# Side-chain swaps in a nanobody against a bacterial addiction module antitoxin

Target, a bacterial addiction module antitoxin: MTAPSKTFDFQDRDNLLRDPEQASIYLAECLEDGDMELFQEALRNVAKAQIGGVRAVAEQAHLSRENLYRALSKNGKPQLETVSKMLSALGLKFTVTPAHR

Starting nanobody, numbered sequentially along the chain: DVQLVESGGGLVQPGGSLRLSCAASGFTFSDADVGWFRQAPGKEREFIGAIDPIGVLTWYAYSEKGRFTISRDNSKNTLYLQMNSLRPEDTAVYYCAAYEISLYTGDTTLYWGQGTLVTVSS

Predicted structure:
Amino acid sequence: MTAPSKTFDFQDRDNLLRDPEQASIYLAECLEDGDMELFQEALRNVAKAQIGGVRAVAEQAHLSRENLYRALSKNGKPQLETVSKMLSALGLKFTVTPAHR
Amino acid sequence: DVQLVESGGGLVQPGGSLRLSCAASGFTFSDADVGWFRQAPGKEREFIGAIDPIGVLTWYAYSEKGRFTISRDNSKNTLYLQMNSLRPEDTAVYYCAAYEISLYTGDTTLYWGQGTLVTVSS
């Protein structure tokens, strides 16, 4: 048996990241340090959690699978518009707040 | 060859603390969800909790168990379980596990360690 012994297991991560509120908190945490590589990793994890996986996200974002892989790679440098399309496909959007509070 | 090797188990008194480690090799540790399970004598293996590949998201099977904290260090390919306020019912074999999802296929793979025994007794 390859599955864990209980239903509340690794797959519960997917349910957490399918909730746009939880996904936004997760992604925002990765941006606090300005580490874009970490943010891209987080975006990959959110995309993998979606129903239909990364394929479904690519379709909704109007990206080919090849372009999505490049955008999500650890060394990838996607354009801001590409990231915006992916966020939109995930039910999210960029917002800007003052840095000094 | 994928290997997950737990260490840090042993005998501890009730109320004590113990930190378990899981050393990983043979796969890209930083791409996997990793977590802990335990199996007490005569019981089914139960999920304790897990942490995502980048160490930002943790989730636990039972939230009143604020006694346990999961962390990871990707630079050392190591997963940790900090256990505090231990009780005799925490006596079990503790297993680490790694969970990978293929980016393109969505196929999942689950790897298991061999376990480390924790005994909580006076």

All structures and changes in binding were computational predictions, and none was checked by measurement.

## Trial 1: P53A+I54T

P53A+I54T in CDR2 left predicted binding about the same, so the starting design remained the parent. Binder P53 had rested against target N45, which alanine only grazed. Binder I54 had packed against target Y26, L38, E41 and A42, while threonine kept L38 and E41 and added C30. Binder V56 also reached target C30, perhaps offsetting the lost packing.

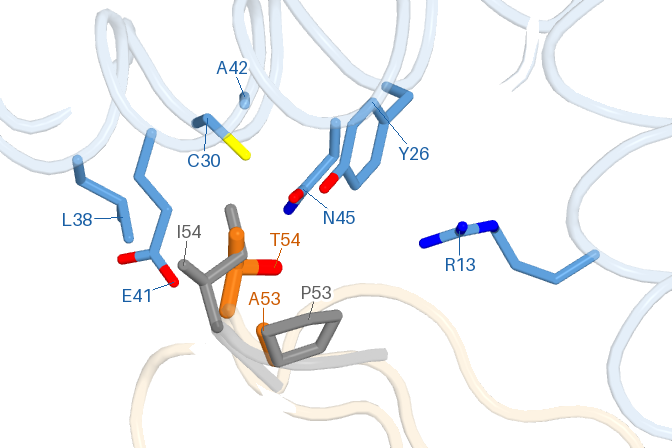
P53A+I54T near target Y26, C30, L38, E41 and N45, with old side chains gray, new ones orange and target residues blue. The close-ups each come from a single predicted structure, whose polar contacts are dashed; the description keeps to bonds found in a majority of the models.

## Trial 2: L110E

With L110E in CDR3, predicted binding was essentially unchanged, and the swap was not kept. Leucine had touched target T2 and F10, whereas glutamate found no lasting partner, suggesting that this packing contributed little.

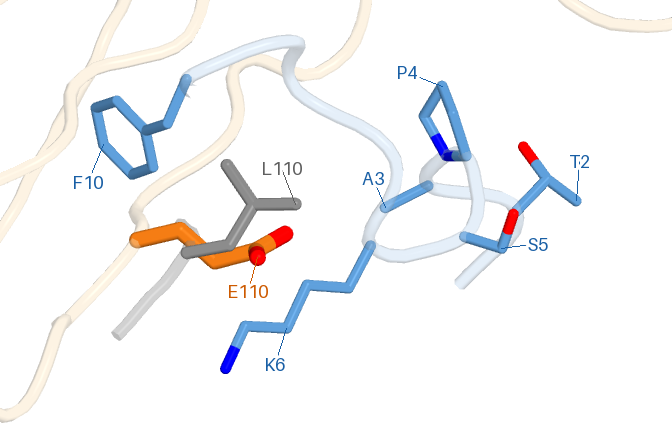
L110E beside target residues T2 to K6 and F10.

## Trial 3: I101Y

The CDR3 swap I101Y came out behind in the prediction and was dropped. Isoleucine had packed against target K48 and hydrogen-bonded to it through the backbone. Tyrosine kept the packing but lost the bond, possibly because its bulky ring shifted the loop.

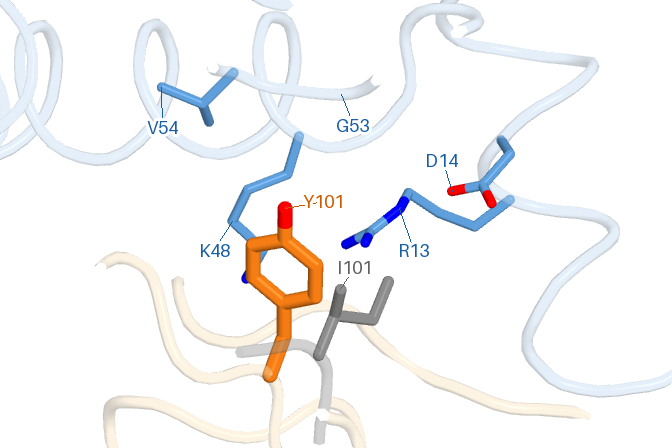
I101Y with target R13, D14, K48, G53 and V54.

## Trial 4: Y104R

Predicted binding was stronger with Y104R in CDR3, and this variant became the parent. Tyrosine had lain against target R65 and Y69. Arginine stayed against Y69, added a backbone hydrogen bond to it and formed a salt bridge with target E66. These polar contacts may explain the gain, although packing also shifted elsewhere, with binder L103 reaching target L72.

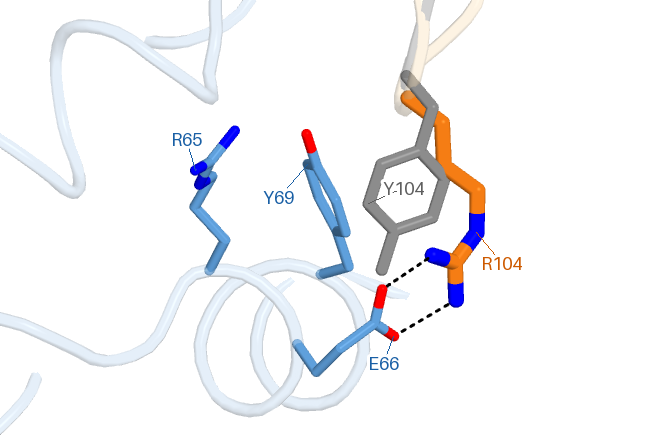
Y104R beside target R65, E66 and Y69.

## Trial 5: I54Y+V56I

I54Y+V56I in CDR2 greatly reduced predicted binding and was discarded. In the parent, both residues touched target Y26, with binder I54 also covering target L38, E41 and A42, and binder V56 meeting target E29. The variant could not be placed reliably, so its contacts were unknown. Larger side chains may have crowded this helical surface, but neither swap was tested alone.

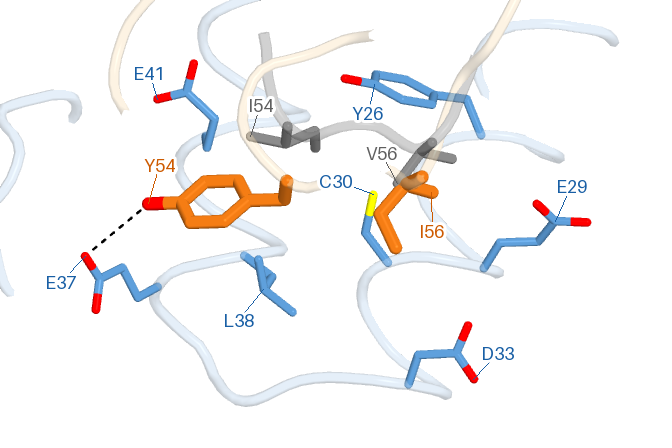
I54Y+V56I with target Y26, E29, C30, L38 and E41.

## Trial 6: I101V+R104E

Together, the CDR3 swaps I101V+R104E were expected to hurt binding, and the parent was retained. Valine preserved the contacts with target K48. Glutamate kept those with target Y69 but could not pair with the acidic E66 as arginine had. Binder D31 also lost its salt bridge to target R44. The missing charge pairs were a plausible cause, though the effects of the swaps could not be separated.

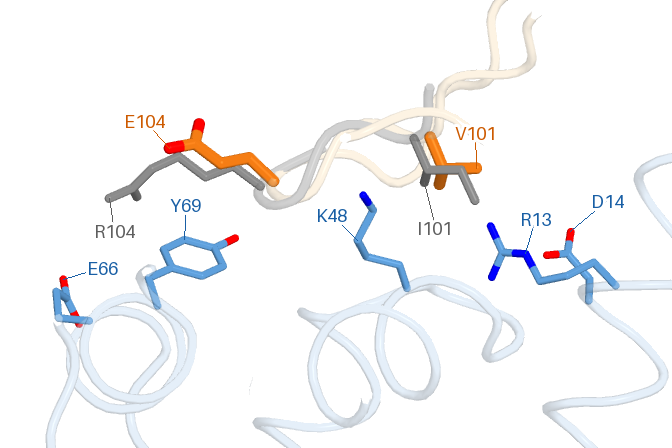
I101V+R104E near target K48, E66 and Y69.

## Trial 7: D52F

D52F in CDR2 fell far behind the parent in the prediction and was set aside. Aspartate had hydrogen-bonded to target Y26. Phenylalanine, unable to make that bond, packed against target R13, L16, L17 and Y26. Meanwhile, binder L57 lost contact with target R13 and L16, and binder P53 with target N45. The ring appeared to displace a neighbor from surface that was already covered, at the cost of a polar bond.

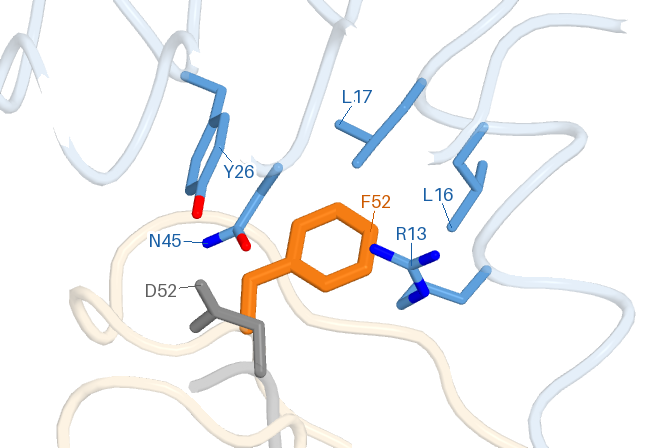
D52F among target R13, L16, L17, Y26 and N45.

## Trial 8: S30D

S30D in CDR1 improved predicted binding and was carried forward. In the parent, serine only brushed target K74, a loop residue. Aspartate formed a salt bridge and a backbone hydrogen bond with it, and neighboring binder D31 gained a salt bridge to target K48 and packing against K74. Extra negative charge seemed to suit this basic patch.

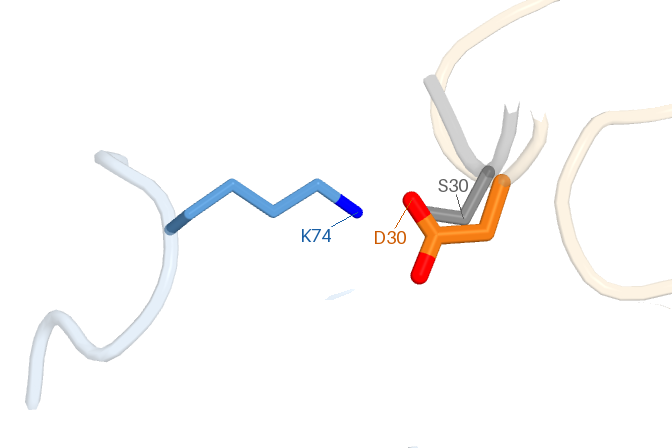
S30D next to target K74.

## Trial 9: Y99R+R104E

The CDR3 pair Y99R+R104E came out ahead in the prediction, and both swaps entered the parent. Binder Y99 had packed against target F10. Arginine kept that contact, reached target Q11 and formed a salt bridge with D14, despite lying near the target's positive R13. Binder E104 gave up the bridge to target E66, but made backbone-to-backbone hydrogen bonds with target V54 and R55 and packed against R55 and Y69.

R104E had also been part of the unfavorable pair in trial 6. That hinted at Y99R as the source of the gain, but the parents differed and no variant isolated it.

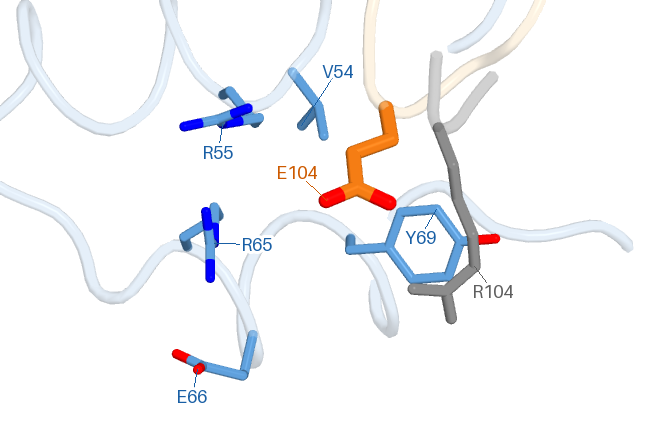
R104E with target V54, R55, R65, E66 and Y69.

## Trial 10: R99K+T105S

Predicted binding was much weaker with R99K+T105S in CDR3, and neither swap was kept. Lysine retained the contact with target F10 and the bridge to D14 but no longer reached Q11. Binder T105 had shared a backbone hydrogen bond with target G53, whereas serine made no persistent contact. Binder D31 and W59 also lost hydrogen bonds. These chemically conservative swaps may have disturbed the fit broadly, with the share of each unresolved.

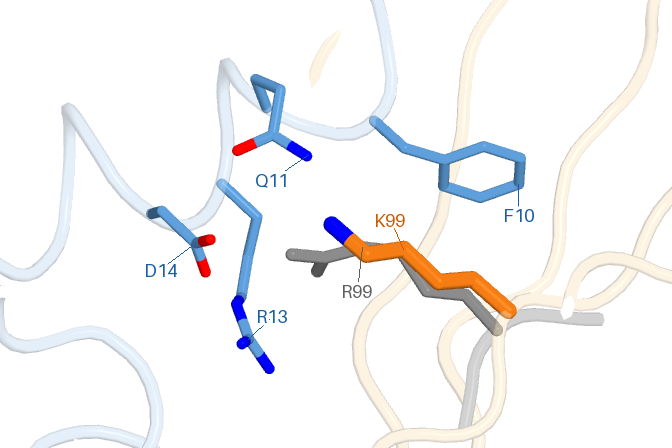
R99K beside target F10, Q11, R13 and D14.

## Trial 11: D31E+I101T

D31E+I101T, spanning CDR1 and CDR3, reduced predicted binding and was dropped. Binder D31 had engaged target R44, K48 and K74, but glutamate kept only the R44 salt bridge. Threonine preserved isoleucine's contacts with target K48. The direct losses thus lay at binder position 31, although this trial alone could not assign the cause.

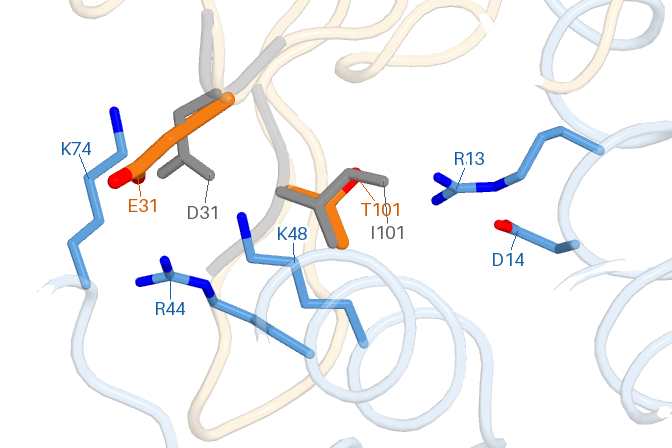
D31E+I101T near target R44, K48 and K74.

## Trial 12: D33P

D33P in CDR1 was expected to hurt binding severely and was not adopted. Aspartate had packed against target F10 and formed a salt bridge with R13, while proline merely leaned on R13. Binder F47 also lost contact with target F10. Both the missing charge and proline's constraint on the backbone may have contributed.

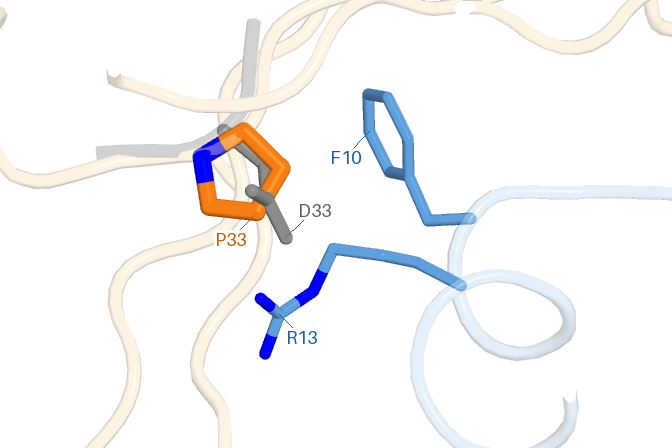
D33P with target F10 and R13.

## Trial 13: I101E

With I101E in CDR3, predicted binding was sharply reduced, so the parent stood. Glutamate kept the contacts with target K48 and gained a salt bridge to R13, but sat close to the target's acidic D14. Binder D31 also lost its backbone bond to target K48 and its packing against K74. Repulsion and the cost of burying a charge may have outweighed the new bridge.

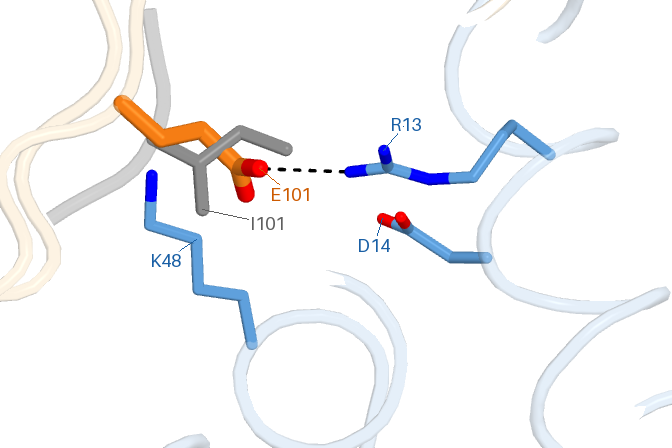
I101E near target R13, D14 and K48.

## Trial 14: T28L

T28L in CDR1 came out roughly level in the prediction and was not retained. Neither threonine nor leucine made a stable contact with the target, consistent with a position outside the interface.

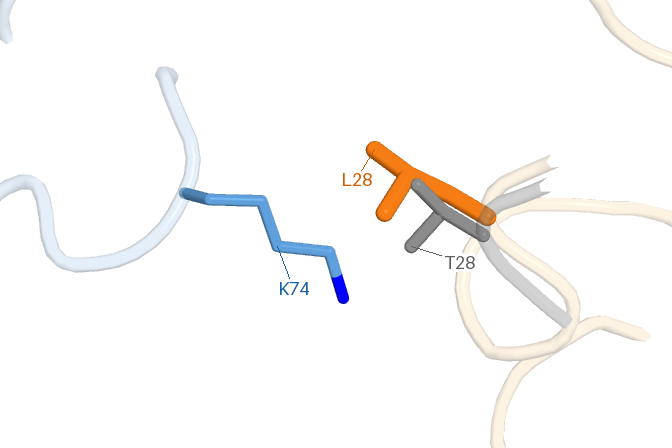
T28L shown with target K74.

## Trial 15: D31E

On its own, D31E weakened predicted binding, and the parent kept aspartate. As in trial 11, glutamate held the bridge to target R44 but lost K48 and K74. This swap was therefore sufficient for a predicted loss without I101T. Since the charge was the same, the shorter side chain probably fitted better among these basic residues.

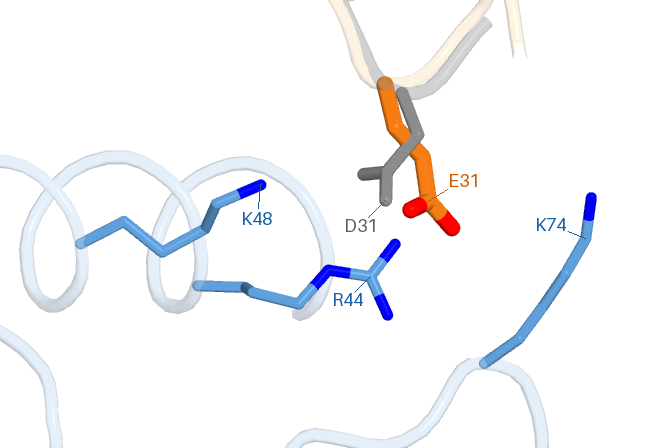
D31E among target R44, K48 and K74.

## Trial 16: A98F

A98F in CDR3 came out behind in the prediction and was rejected. Alanine and phenylalanine both only skimmed target F10, and binder W59 lost its hydrogen bond to the F10 backbone. The contacts at the swapped position did not explain the result.

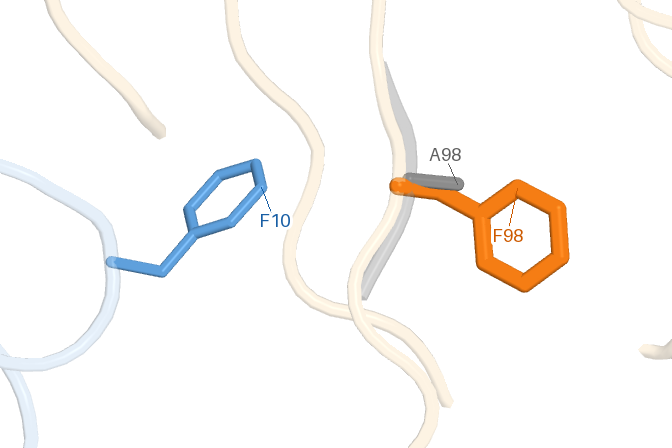
A98F beside target F10.

## The final design

The best design was the variant from trial 9, carrying S30D+Y99R+Y104E relative to the start. Its predicted binding was far stronger than that of the starting nanobody, and its interface was modelled with confidence.

Final sequence: DVQLVESGGGLVQPGGSLRLSCAASGFTFDDADVGWFRQAPGKEREFIGAIDPIGVLTWYAYSEKGRFTISRDNSKNTLYLQMNSLRPEDTAVYYCAAREISLETGDTTLYWGQGTLVTVSS

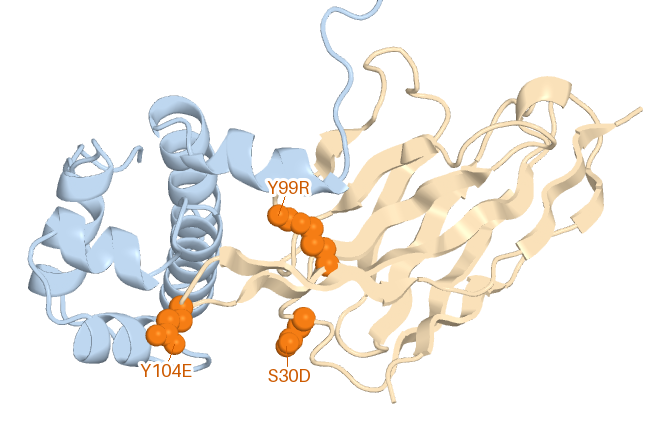
The whole final complex, with the target pale blue, the binder pale orange and the side chains that differ from the start as orange spheres.

## What this target wants from a binder

In CDR1, the predictions favored short acidic side chains: binder D30 and D31 for the target patch of R44, K48 and K74, and binder D33 for target R13. In CDR2, they favored binder D52 bonding to target Y26, surrounded by the moderately sized hydrophobic residues I54, V56 and L57. Binder F37, F47, A50, W59 and A97 enclosed target F10, although these positions were never varied.

In CDR3, the favored combination placed R99 against target F10, Q11 and D14, and I101 against target K48. Binder L103, E104 and T105 made backbone bonds with target G53 to R55. Arginine outperformed tyrosine at binder position 104, while glutamate was favored there only alongside Y99R, leaving the preferred charge unsettled. Binder positions 28 and 110 tolerated the swaps tried, as did 53 and 54 when made smaller together.

The predictions disfavored aromatic rings at binder positions 52, 98 and 101, glutamate at 31 or 101, and proline at 33, as well as the pairs I54Y+V56I, I101V+R104E and R99K+T105S. Overall, they favored complementary charges that left the surrounding packing and backbone bonds largely intact.